Biochemist: The target is PqqD, the peptide chaperone of pyrroloquinoline quinone biosynthesis, from Alphaproteobacteria: MRPERRRAFVTPASRPRLRRHVRLQFDPVRNAWALLSPERVFWPDEVSLDILRRCDGQATMGEMVSALAAEYDADEREVAADVTAFLQEWTDNLLVTL

The starting binder is a nanobody: QVQLVESGGGLVQAGGSLRLSCTASGYTEGIIEMAWYRQAPGKERELVAAITSGGTPNYADSVKGRFTISRDNTKNTVSLQMDSLKPEDTAVYYCNALRETEPPGSADMFWGQGTQVTVSS

This is the structural model for those sequences.
Amino acid sequence: MRPERRRAFVTPASRPRLRRHVRLQFDPVRNAWALLSPERVFWPDEVSLDILRRCDGQATMGEMVSALAAEYDADEREVAADVTAFLQEWTDNLLVTL
Amino acid sequence: QVQLVESGGGLVQAGGSLRLSCTASGYTEGIIEMAWYRQAPGKERELVAAITSGGTPNYADSVKGRFTISRDNTKNTVSLQMDSLKPEDTAVYYCNALRETEPPGSADMFWGQGTQVTVSS
Repeated sequence: MRPERRRAFVTPASRPRLRRHVRLQFDPVRNAWALLSPERVFWPDEVSLDILRRCDGQATMGEMVSALAAEYDADEREVAADVTAFLQEWTDNLLVTL
Repeated sequence: QVQLVESGGGLVQAGGSLRLSCTASGYTEGIIEMAWYRQAPGKERELVAAITSGGTPNYADSVKGRFTISRDNTKNTVSLQMDSLKPEDTAVYYCNALRETEPPGSADMFWGQGTQVTVSS
């Protein structure tokens, strides 16, 4: 018996990347950034946008957390929890690969 | 599923007017915004105008003051009144609808088949 799909878990060593055909694009009419896939759109808030911009397959989650904590002058443990939850949700929705 | 059907495209002389209409059918509950996009040959599809379910319009700079987006109070229909048309407005115009979905802050996108607008000098 084999599960049809395995859940990928976010770790500090994960190198998140937007999945194929998912792109971050500025919408000048709405003056807002949008994350586009063929059938869906998402409008990230400022923090979500910063996370998504770093999903280039090169930065680790740990590196993202350190950079974001420094940028927002925030507690790394809280940032790690928030970034992990965010990336896990998006991985589960097949928008990000780890 | 949401089906979108556009109408009202055609050929018009520069300075003229056209009115596009788009009707949504199927599962339309939860539509938060309808919009018109356009795509000229060799160019990327661009947002022209959008209107929220509450009636708030937004326009591309290139059409402000010339185009008016509106929605029918009975819902399911959006219109684009295009005045003072220019040859640069020549494109296939696509109706778009956004229906909210999970996760929060997301929407499903639905597209019409497009209607050609050609503005001759």

Where do they meet, numbering each chain sequentially?

Structural biologist: The binder's CDR3 runs along target residues 39 to 43, pairing backbones with Glu39, Val41 and Trp43. CDR1, CDR2 and the framework meet the target loop bearing Val29 and Arg30. All the structures and binding effects here come from computation, not measurement.

Biochemist: With that design as the template, what does A50S+N58D+S106K+D108T do?

Structural biologist: It is expected to reduce affinity sharply, and no reliable pose emerges. All four original residues only graze the target. Binder Lys106 might repel target Arg40, but no single substitution can be blamed.

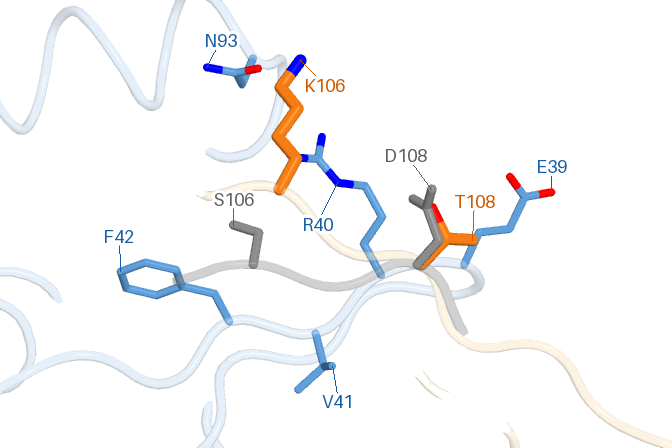
S106K and D108T laid onto the earlier pose near target Glu39, Arg40 and Phe42, with old side chains gray, new ones orange and target residues blue. Dashes in these pictures mark polar contacts in a single prediction; the text goes by what most predictions agree on, which may be fewer bonds.

Biochemist: And L98F, in CDR3?

Structural biologist: The predicted effect is strongly negative. Binder Leu98 rests against target Val41 and Trp43, whereas the variant cannot be placed confidently. A rigid aromatic ring probably overfills that space.

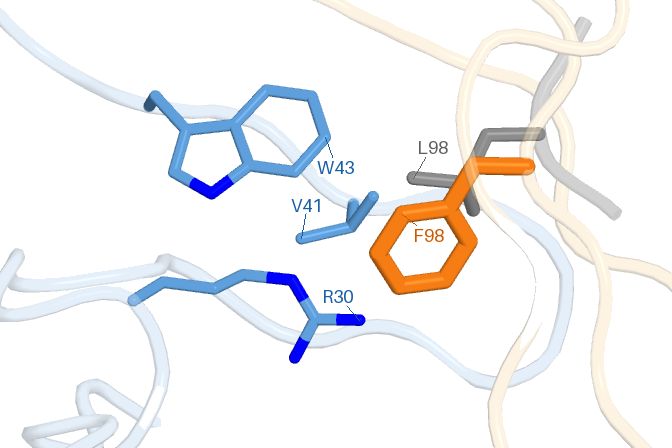
L98F beside target Arg30, Val41 and Trp43.

Biochemist: What about G105N, further along that loop?

Structural biologist: It is expected to enhance affinity and becomes the template. Binder Asn105 keeps the backbone hydrogen bond to target Trp43, perhaps with less flexibility than glycine. The pose shifts: binder Glu44 and Arg45 gain a salt bridge and a backbone hydrogen bond to target Arg23, and binder Glu33 meets target Val29. Binder Leu47 leaves target Val29 and Arg30, and binder Glu102 loses its bond to target Arg40.

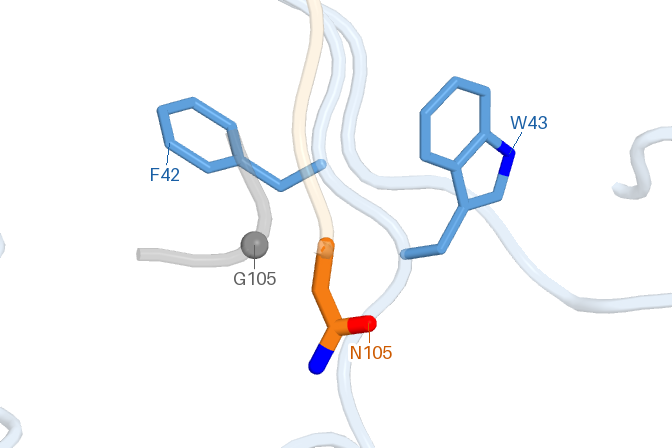
G105N beside target Phe42 and Trp43.

Biochemist: Next door, S106V?

Structural biologist: The predicted effect is negative. Binder Ser106 hydrogen-bonds to target Arg40 and lies against Phe42. Valine touches both but lacks the hydroxyl, which may explain the cost. The new binder contacts from Glu33 and Arg45 also disappear.

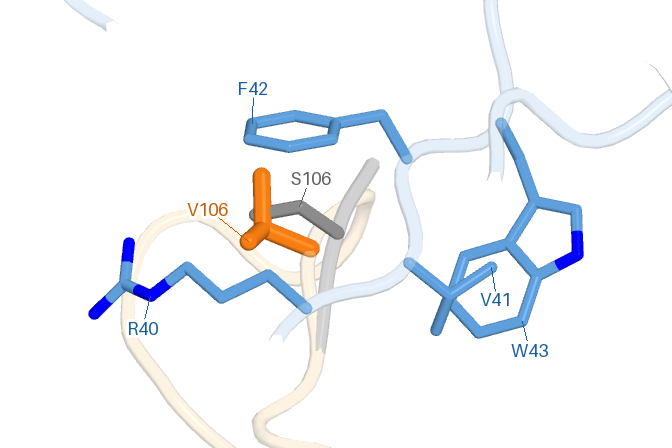
S106V beside target Arg40 and Phe42.

Biochemist: How does N58G fare, in CDR2?

Structural biologist: Its predicted effect is positive, so it joins the template. Binder Asn58 leans on target Val29, while glycine only brushes Pro28 and Val29; binder Met109 also loses touch with target Leu36. Those losses don't explain the gain, though removing a side chain might relieve crowding.

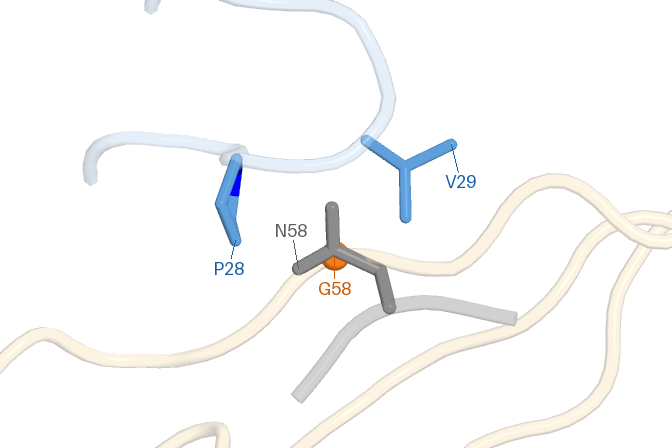
N58G beside target Pro28 and Val29.

Biochemist: And T52S?

Structural biologist: Predicted affinity is essentially unchanged, and the template stays. Either CDR2 side chain only skims target Val29, so threonine's methyl seems dispensable.

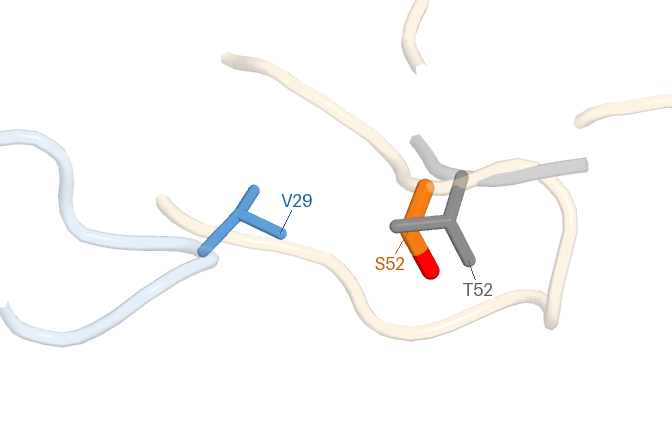
T52S beside target Val29.

Biochemist: What does S106Y do?

Structural biologist: The predicted effect is neutral, so serine remains. Tyrosine spreads across target Arg40, Phe42, Asn93 and Leu95 and hydrogen-bonds to Glu89, while binder Asn105 gains contact with target Phe42. These additions may merely offset losing serine's hydrogen bond.

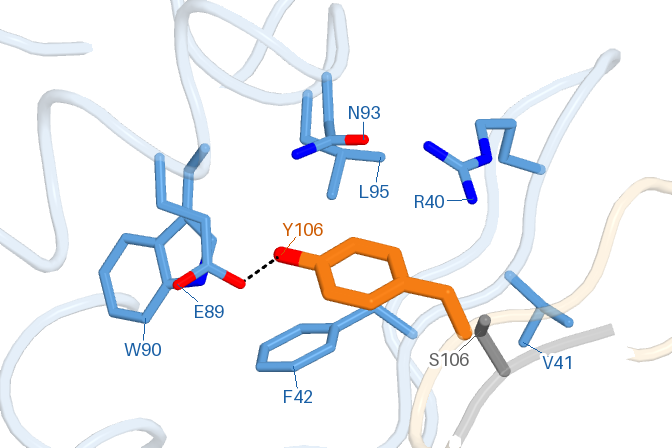
S106Y among target Arg40, Phe42, Glu89, Asn93 and Leu95.

Biochemist: Back in CDR2, Y59R?

Structural biologist: Affinity is expected to hold steady, and the substitution isn't kept. Both side chains scarcely reach target Pro28, and the added charge finds no partner.

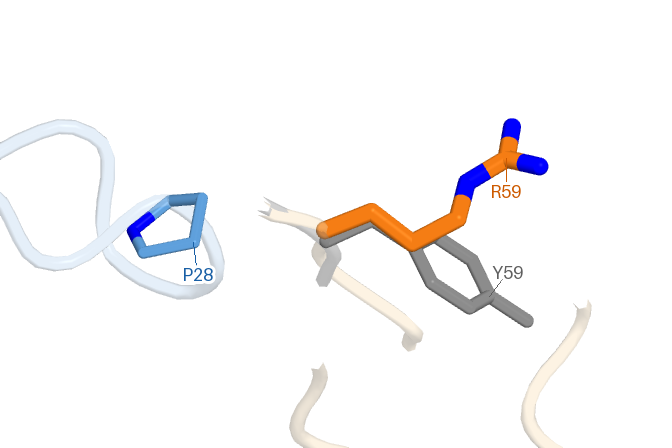
Y59R beside target Pro28.

Biochemist: What about A107M, in CDR3?

Structural biologist: That is expected to reduce affinity greatly. Binder Ala107 pairs its backbone with target Val41 and sets its methyl against Trp43. Methionine yields no dependable pose, plausibly because its length prevents the backbones from meeting.

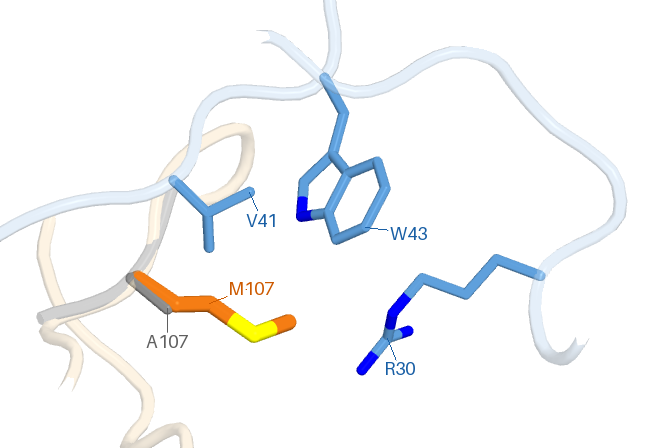
A107M beside target Arg30, Val41 and Trp43.

Biochemist: And E33D+T52S+P57A+S106V together?

Structural biologist: The predicted effect is positive, making this the template. In CDR1, binder Asp33 forms a salt bridge with target Arg30, which Glu33 makes in the starting design but not in the preceding template. Both acids sit near the like-charged target Asp27. Binder positions 52 and 57 still graze target Val29, and binder Val106 keeps the contact with target Phe42 without bonding to Arg40.

Elsewhere, binder Thr56 and Met109 settle against target Val29 and Leu36, respectively, while binder Glu44 and Thr101 lose their links to target Arg23 and Arg40. Alone, T52S is predicted to be neutral and S106V harmful, so the gain presumably comes from the other two or from the combination.

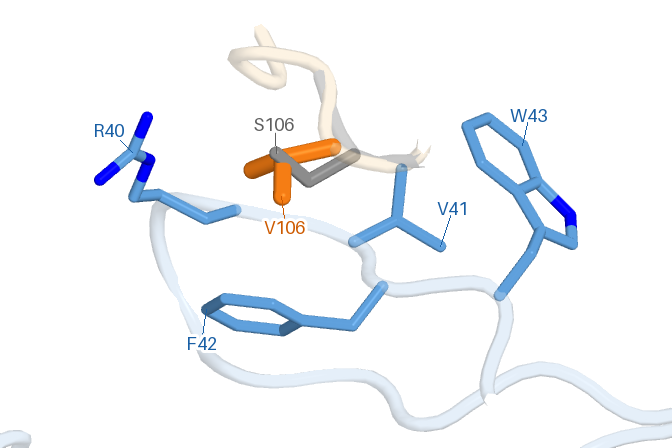
S106V beside target Arg40, Val41, Phe42 and Trp43.

Biochemist: On that template, A107L?

Structural biologist: The predicted effect is severely negative. Alanine's fit against target Val41 and Trp43 gives way to an uncertain pose. As with methionine, hydrophobicity apparently cannot make up for excess size.

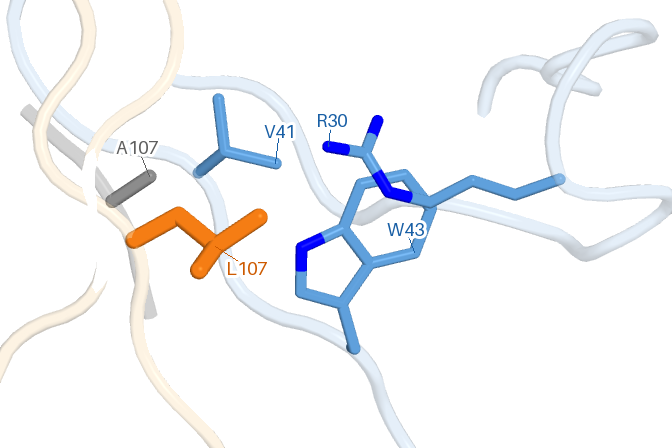
A107L beside target Arg30, Val41 and Trp43.

Biochemist: How about S53R?

Structural biologist: No real change in affinity is expected, so the template stands. Neither residue at this CDR2 position engages the target consistently, although binder Thr56 slips off target Val29.

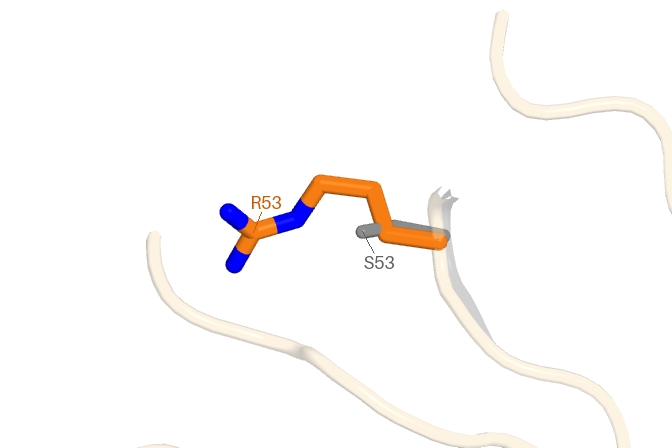
S53R, with no target residue near enough to draw.

Biochemist: What happens with D33F+G58N+T101L+M109L?

Structural biologist: It is expected to reduce affinity steeply, with no trustworthy pose. It removes the acid that pairs with target Arg30 and replaces binder Met109, which nestles among target Leu36, Glu39, Arg40 and Val41. Branched leucine may fit there poorly. Binder Gly58 and Thr101 make only glancing contacts, but the four effects can't be separated.

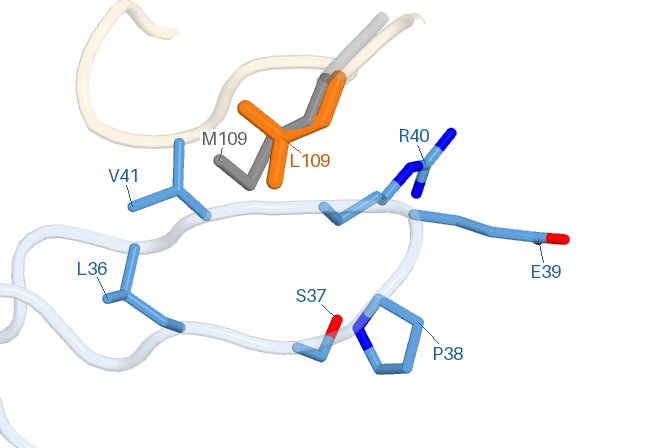
M109L beside target Leu36 through Val41.

Biochemist: And G58N+P103M+N105G+V106S?

Structural biologist: The predicted effect is strongly negative. Binder Asn58 regains target Val29, binder Met103 newly reaches target Phe42, and binder Ser106 touches target Arg40 and Phe42. Binder Gly105 retains the backbone bond. However, the pose shifts, and the binder's framework Tyr37 loses its hydrogen bond to target Gln25 and its contact with Leu36. Undoing two favorable substitutions, at 58 and 105, probably contributes.

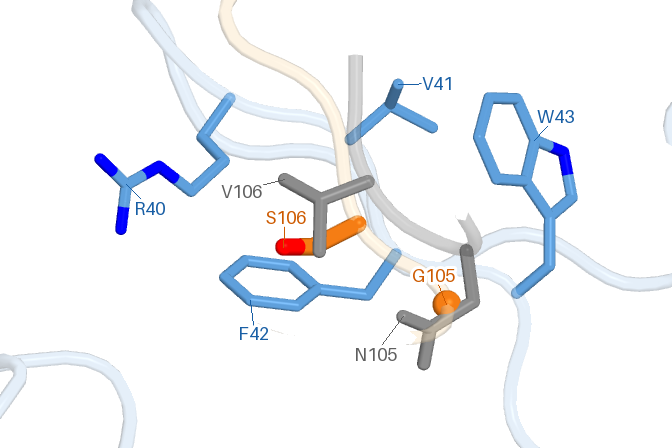
V106S and N105G beside target Arg40 through Trp43.

Biochemist: What about I32R+D33E+G58E+N105S?

Structural biologist: This variant is expected to reduce affinity markedly. Locally, little changes: binder Arg32 and Glu58 hardly touch the target, and Ser105 keeps the backbone bond. Binder Glu33 retains the salt bridge and adds contact with target Val29. The cost may lie in the framework, where Tyr37 loses both contacts and Arg45 loses its bond to target Arg23. Which substitution causes that is unclear.

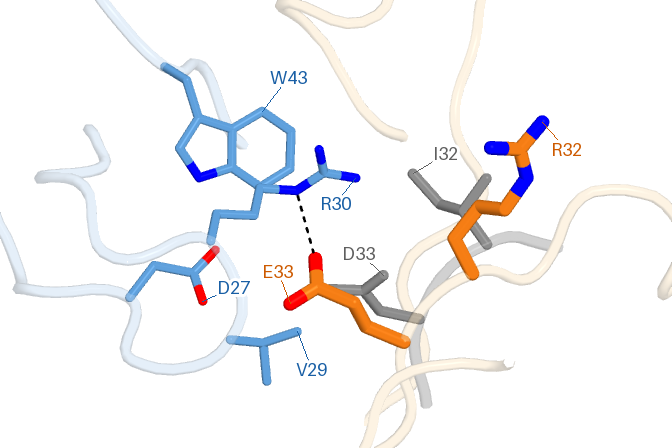
D33E and I32R near target Asp27, Val29, Arg30 and Trp43.

Biochemist: And G58W by itself?

Structural biologist: A large negative effect is predicted. Tryptophan presses on target Pro28, which glycine only brushes, but binder Tyr37 loses target Gln25 and Leu36, and binder Thr56 loses target Val29. Bulk here seems to pry other contacts apart.

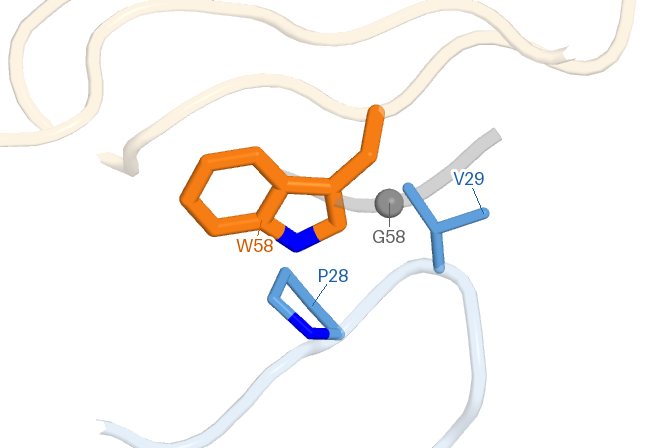
G58W beside target Pro28 and Val29.

Biochemist: What does A57L+N105G+A107G+M109E do?

Structural biologist: It is expected to reduce affinity greatly, leaving no credible pose. Binder position 57 is peripheral, but the other three pair with the target's backbone. Two glycines may loosen that stretch, and binder Glu109 would put an acid beside target Glu39 and hydrophobic Leu36 and Val41. Any of these could contribute.

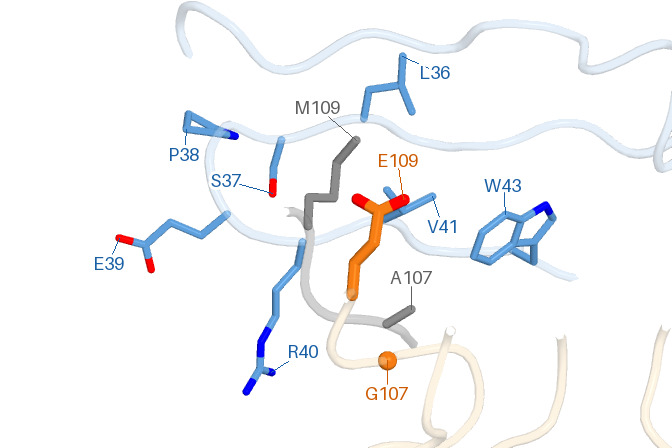
M109E and A107G near target Leu36, Glu39, Val41 and Trp43.

Biochemist: Which design comes out best overall?

Structural biologist: The template carrying E33D+T52S+P57A+N58G+G105N+S106V. Its predicted effect relative to the start is strongly positive, and its interface is modelled with confidence.

Its sequence is: QVQLVESGGGLVQAGGSLRLSCTASGYTEGIIDMAWYRQAPGKERELVAAISSGGTAGYADSVKGRFTISRDNTKNTVSLQMDSLKPEDTAVYYCNALRETEPPNVADMFWGQGTQVTVSS

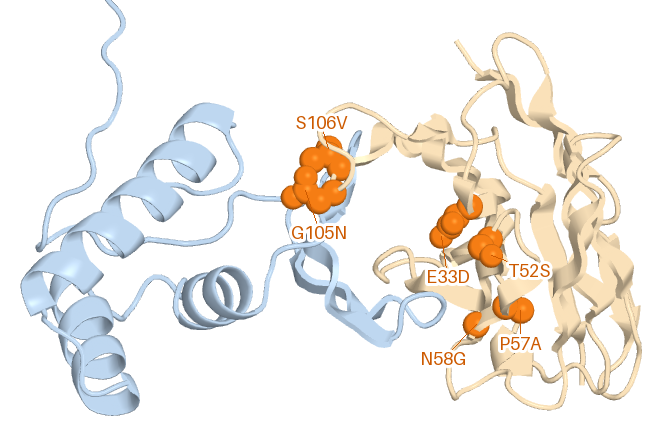
The final complex, with the target pale blue, the binder pale orange and side chains that differ from the start as orange spheres.

Biochemist: So what does this target want from a binder?

Structural biologist: The predictions favor a CDR3 whose positions 105, 107 and 109 pair backbones with target Trp43, Val41 and Glu39. They prefer asparagine to glycine at 105, small alanine at 107 and leucine at 98. Methionine fits 109, though it is never replaced alone. Binder Val106 covers target Phe42, without a clear preference for valine, and binder Asp108 pairs with target Arg40.

Outside CDR3, the favored design has glycine at 58, an acid at 33 facing target Arg30, and framework Tyr37, Arg45, Leu47 and Trp111 meeting target Gln25, Arg23, Pro28 and Pro38, respectively. The predictions argue against extra bulk at binder positions 58, 98 and 107, and against adding a local contact at the expense of the framework's hold.